User: The target is an archaeal methyltransferase small domain-containing protein.

Target sequence: MTVYQPAEDSYFLQVQVKKLSKNKSVIDIGSGGGIQSLSALKSGASSVLATDIDPVSIKHLKSLNIPVLKSNLFEKIKGKFDLIIFNPPYLPQDKCEPKESQKATTGGKRGDEIILKFLKQAQKHLNKNGSILLLLSSQTPTARIFPLITALGLHKKLLSKKKLFFETLYVYQIQ

Starting minibinder sequence: NAAIEKLREQIREQKEKLEALQEHFRRQQAGEEQDLSSEFYQEAMEMLPGITEKQYRRIVAKMTGAIEMAEARLEEELNQ

Advisor: All structures and outcomes here are computed predictions, with no experimental check behind them.

User: The first round is I59M, in binder helix 3, where I59 rests against target F166. Does I59M weaken the interaction with the target?

Advisor: No, the predicted interaction tightens, and I59M enters the parent sequence. M59 lies against target F165, while binder K62 and A72 gain contacts with target L91 and K109, respectively. The flexible, unbranched methionine may let the helix settle differently.

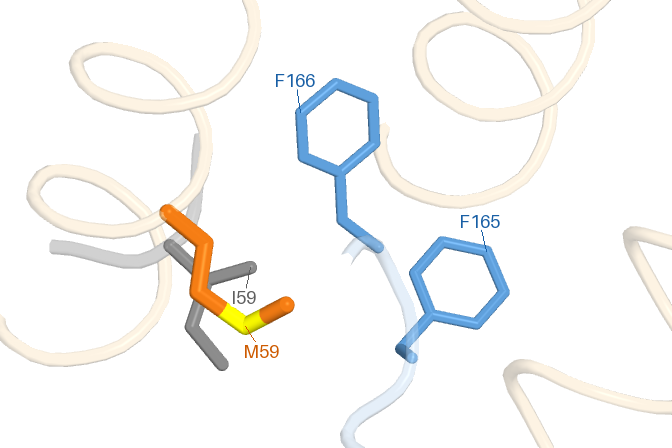
I59M near target F165 and F166, with the old side chain gray, the new one orange and target residues blue. Throughout, dashed lines are the polar contacts of just the one model drawn; only those that persist from model to model count as bonds in the text.

User: Next, M59 gives up its place against target F165 to arginine. True or false: M59R makes a weaker binder.

Advisor: True, it is predicted to be far weaker, so M59 stays. No reliable binding pose emerges, plausibly because a charge is costly to bury beside the target's phenylalanines.

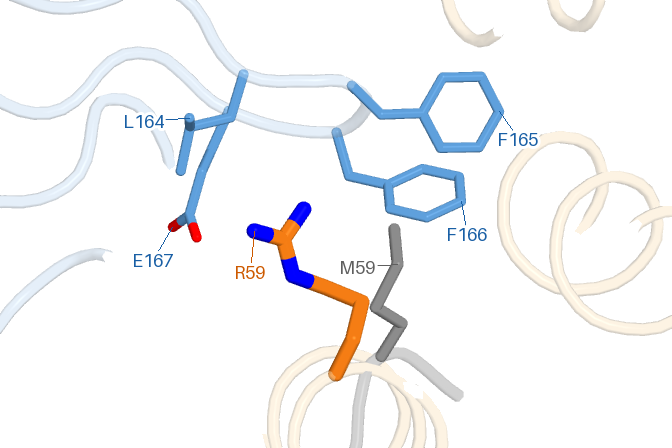
M59R with target L164, F165, F166 and E167.

User: L21, in binder helix 1, only grazes target F165. Is binding impaired by L21R?

Advisor: Yes, severely in the prediction, and L21 is kept. The variant cannot be placed with confidence. A long, charged side chain may be unwelcome at the edge of this hydrophobic patch.

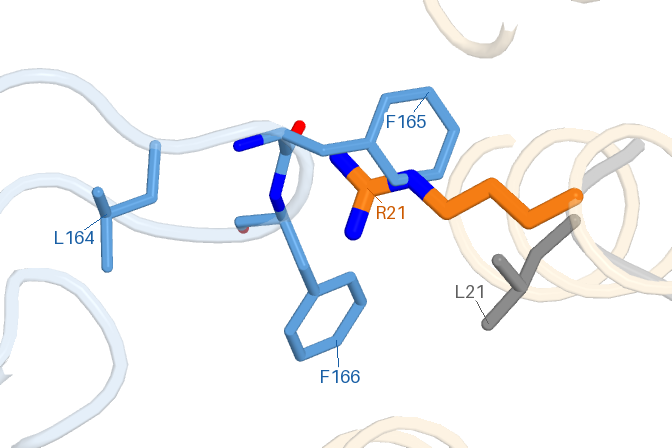
L21R overlaid on the parent's pose, beside target L164, F165 and F166.

User: Binder E9 and Q29, both in helix 1, have no lasting contact with the target. Say what E9A+Q29E does to the interaction.

Advisor: Nothing notable; the modelled interaction holds. Neither new residue engages the target, which probably explains it. The parent sequence is unchanged.

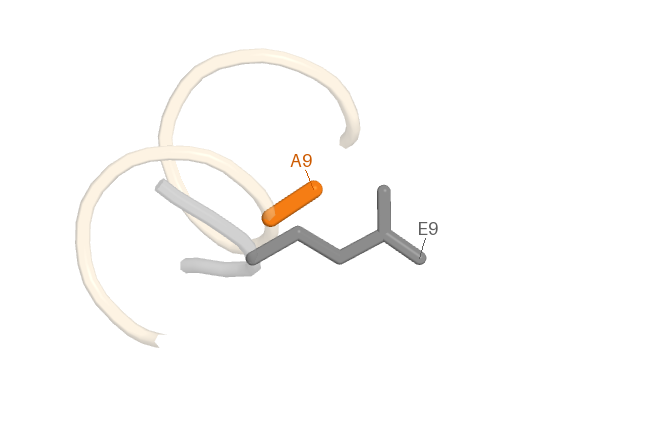
E9A, with no target residue near enough to draw.

User: In binder helix 3, K54 brushes target Q5, while K62 lies against target Y90 and L91 and forms a salt bridge with E167. Would K54N+K62I make the binder better?

Advisor: Probably not; it looks far worse and is dropped. The prediction finds no convincing pose. Isoleucine cannot pair with target E167, which makes K62I the likelier cause, but the two substitutions are not tested separately.

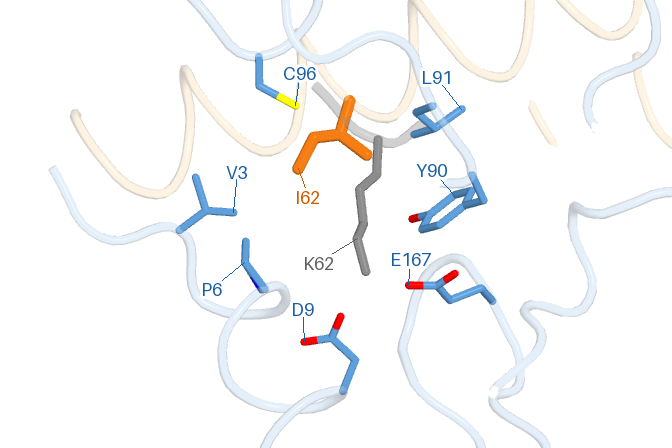
K62I among target residues including D9, Y90, L91 and E167.

User: Binder K62 changes again, now with A61, which lightly touches target L91 and K95. Is binding preserved in the A61I+K62Q variant?

Advisor: Yes, predicted binding is essentially preserved, though the pair is not adopted. Q62 keeps the contact with target L91, which I61 just reaches. Binder A72 leaves target K109, and binder R73 approaches the like-charged target R110. The salt bridge at 62 thus seems dispensable here, and a long polar side chain may suffice.

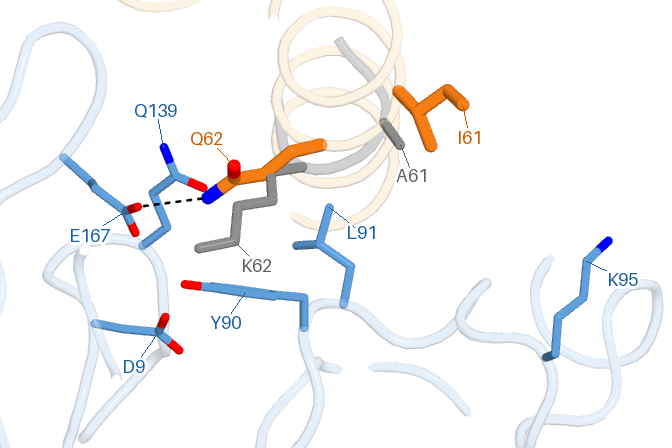
A61I+K62Q near target Y90, L91, K95 and E167.

User: Binder K17, in helix 1, hydrogen-bonds to the backbone of target F165. Binder E43, in helix 2, forms a salt bridge with target K163. Both also lean on F165. Does K17E+E43L weaken the interaction?

Advisor: Yes, it greatly weakens the predicted interaction and is discarded. E17 touches target F166 and L43 touches target F165, but both polar links are gone. Glutamate cannot donate lysine's hydrogen bond, and leucine cannot form a salt bridge. Either loss could contribute.

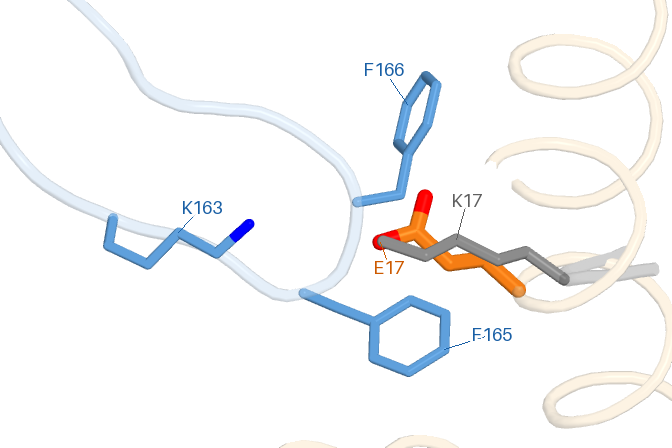
K17E beside target K163, F165 and F166.

User: R58, in binder helix 3, sits against target A7. True or false: R58V makes a weaker binder.

Advisor: False; its computed binding barely shifts, and the parent keeps R58. V58 meets target P6 instead, and binder R73 again nears target R110. One modest contact apparently stands in for another.

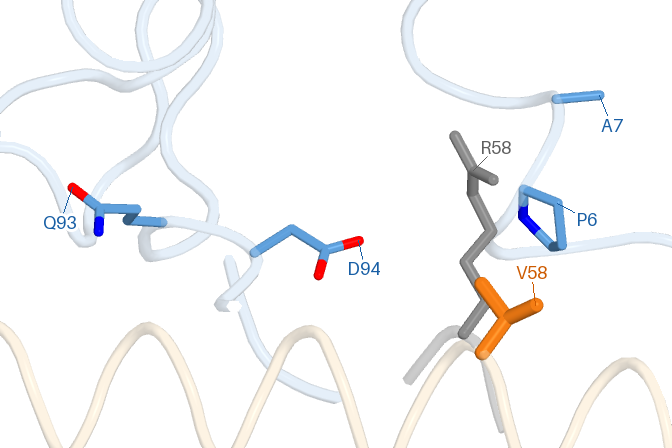
R58V with target P6, A7, Q93 and D94.

User: Binder R73, further along helix 3, skims target R110, Q139 and P141. Is binding impaired by R73F?

Advisor: Yes, predicted binding is badly impaired, so R73 remains. F73 presses against target R110, but binder A66 loses target Q139 and binder A72 loses target K109. Removing a positive charge near R110 might seem helpful, yet the rigid ring may nudge the helix away from its other contacts.

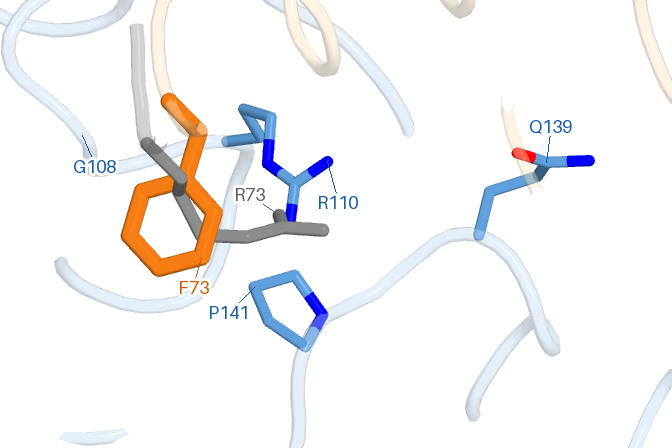
R73F near target G108, R110, Q139 and P141.

User: Q10, in binder helix 1, makes only glancing contact with target Q139. Say what Q10V does to the interaction.

Advisor: Nothing notable is predicted, and Q10 stays. V10 has no stable partner, and the salt bridge from binder E43 to target K163 disappears. That bridge therefore seems to matter little, which casts suspicion on K17E in the earlier pair.

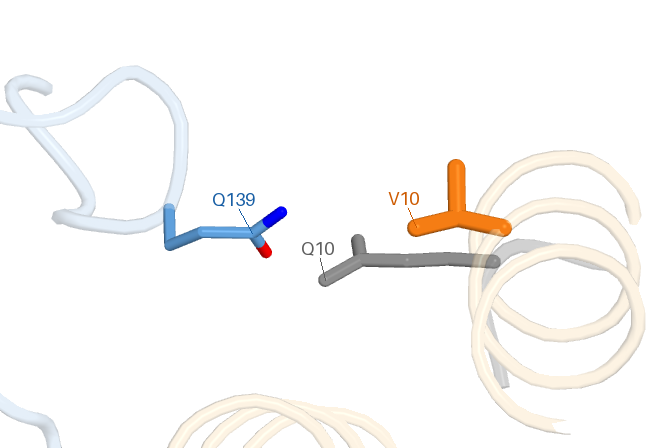
Q10V beside target Q139.

User: Back to binder L21, on the fringe of target F165. Would L21Y make the binder better?

Advisor: Probably not; the prediction looks much worse, and leucine is retained. Y21 does reach target F165, but binder M59 loses its hold on that ring, suggesting crowding. Both arginine and tyrosine are larger and more polar than leucine, and this site may tolerate neither trait.

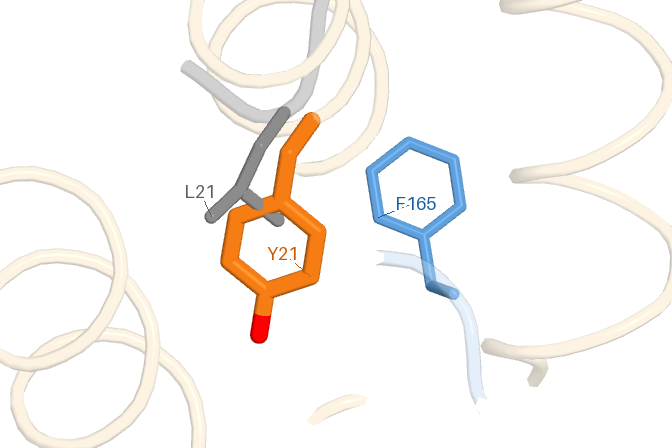
L21Y next to target F165.

User: Binder K54, with its faint contact to target Q5, now changes alone. Is binding preserved in the K54R variant?

Advisor: Yes, it is essentially preserved in the prediction, and the parent stands. R54 makes no persistent contact, as fits a conservative swap at the periphery.

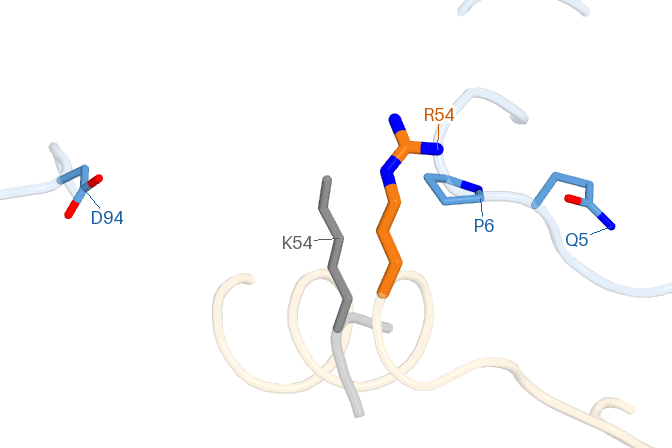
K54R with target Q5, P6 and D94.

User: A66, in binder helix 3, lies against target Q139 and F166. Does A66Y weaken the interaction?

Advisor: No, the modelled interaction tightens, and A66Y joins the parent sequence. Y66 keeps both contacts and adds hydrogen bonds to target S137 and E167. Its ring probably fills space that alanine leaves open, carrying the hydroxyl to polar partners. Nearby, binder Q10 gains a hydrogen bond to target Q139, while binder Q14 rests on Q139 and shifts its hydrogen bond from there to the target F166 backbone. Binder K62 lets go of target L91.

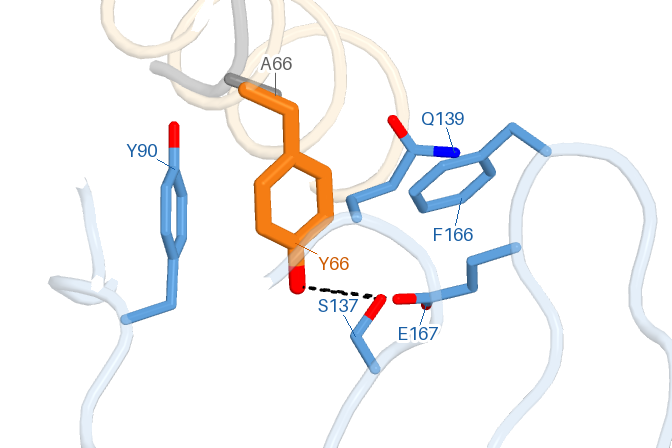
A66Y among target Y90, S137, Q139, F166 and E167.

User: Y56, also in binder helix 3, has no consistent target contact. True or false: Y56L makes a weaker binder.

Advisor: False; expected binding hardly moves, and Y56 is kept. L56 is equally uninvolved. Binder R58 loses its contact with target A7 and a salt bridge with target D9, another sign that position 58 contributes little.

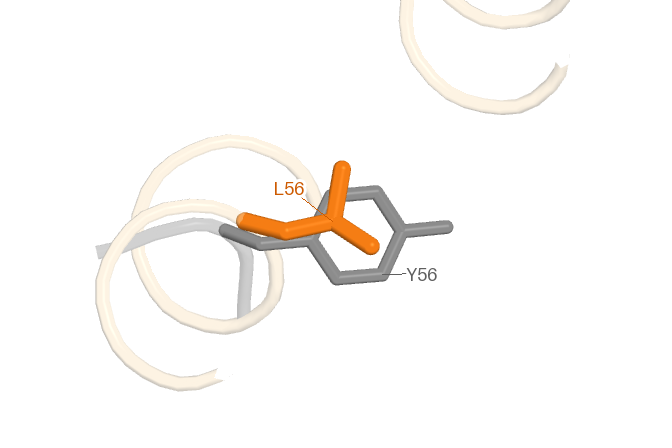
Y56L, with no target residue within drawing range.

User: Binder Q14, in helix 1, touches target Q139 and hydrogen-bonds to the F166 backbone. Binder M69, in helix 3, rests on target R110. Is binding impaired by Q14L+M69Q?

Advisor: Not at all; predicted binding is enhanced, and both substitutions are carried forward. L14 nestles against target Q139 and F166. Q69 contacts target R110 and G111 and hydrogen-bonds to the G108 backbone. Leucine plausibly suits the aromatic ring, and an amide the glycine-rich loop, but neither can be credited alone.

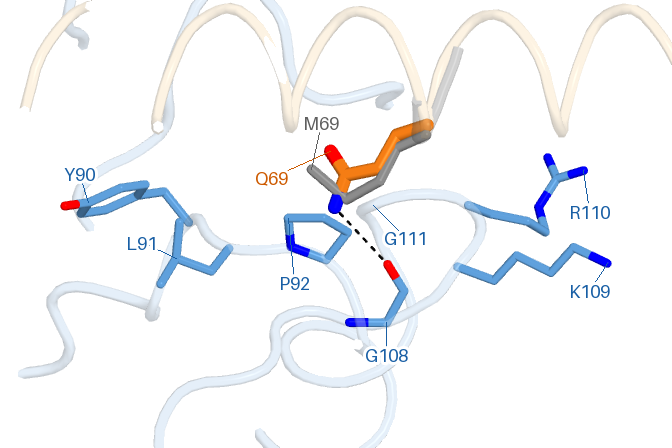
M69Q beside target residues including G108, K109, R110 and G111.

User: Binder K17 now lies across target F165 and F166, keeping its backbone hydrogen bond despite the nearby positive charge of target K163. Binder K62 touches target Y90 and F166 and pairs with E167. Say what K17V+K62R does to the interaction.

Advisor: It sharply loosens the predicted interaction, so both lysines stay. R62 keeps those partners and adds a salt bridge to target D9 and a hydrogen bond to Y90, while binder Y66 gains packing against target E167. However, V17 retains only a contact with target F165, and binder E43 comes off that ring. Losing K17's reach and hydrogen bond may outweigh the gains, although R62 could share the blame.

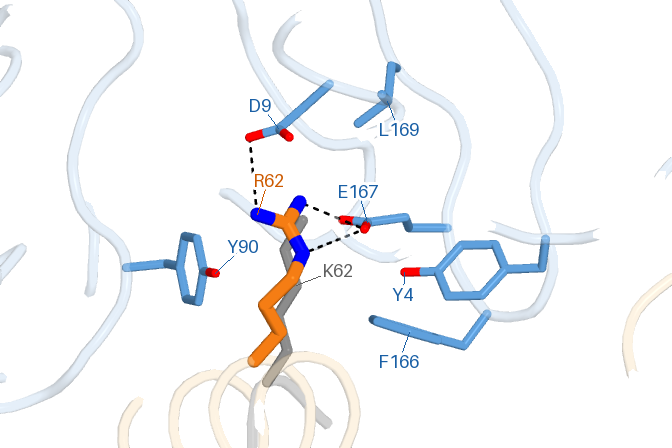
K62R near target Y4, D9, Y90, F166 and E167.

User: In binder helix 3, M59 now rests on target F166, and G65 just brushes target P92. Would M59I+G65L make the binder better?

Advisor: Probably not; predicted binding looks unchanged, and the pair is left out. I59 still meets target F166 and L65 reaches target Y90 and T106, but binder L14 loses F166. The new leucine may offset the loss of methionine, or methionine may matter less in this parent.

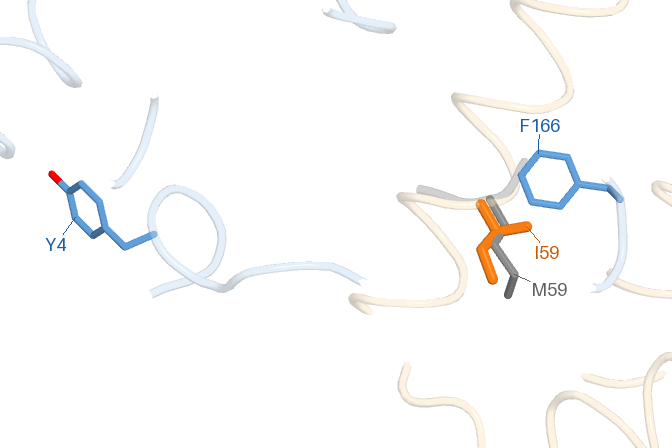
M59I beside target Y4 and F166.

User: Which design is best overall, and what does this target want?

Advisor: The best carries Q14L+I59M+A66Y+M69Q. It is predicted to be far better than the start, with a confidently modelled interface.

Final sequence: NAAIEKLREQIRELKEKLEALQEHFRRQQAGEEQDLSSEFYQEAMEMLPGITEKQYRRMVAKMTGYIEQAEARLEEELNQ

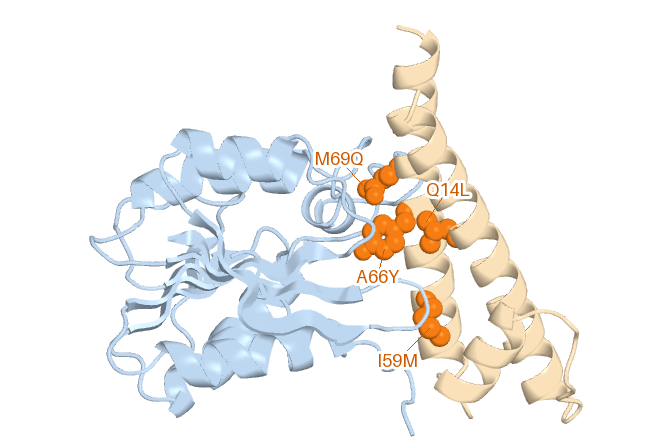
The final complex, with the target pale blue, the binder pale orange and the substituted side chains as orange spheres.

The predictions favor a hydrophobic cradle for the target's F165 and F166 loop, built from binder L14, A44, M47, L48, M59 and M63. Around it, they favor side chains that both pack and make polar links: K17 to the target F165 backbone, Y66 to target S137 and E167, and a long polar residue such as lysine at 62, near target Y90 and E167. Binder Q69, A72, R73 and E76 hold the target loop from G108 to G111 through backbone hydrogen bonds, packing and a salt bridge to R110.

Binder positions 9, 10, 29, 56 and 58 tolerate the substitutions tried, without benefit. The predictions disfavor arginine at 59, larger and more polar residues at 21, and phenylalanine at 73. Replacing K17 or putting isoleucine at 62 also looks best avoided, though that evidence comes only from paired substitutions.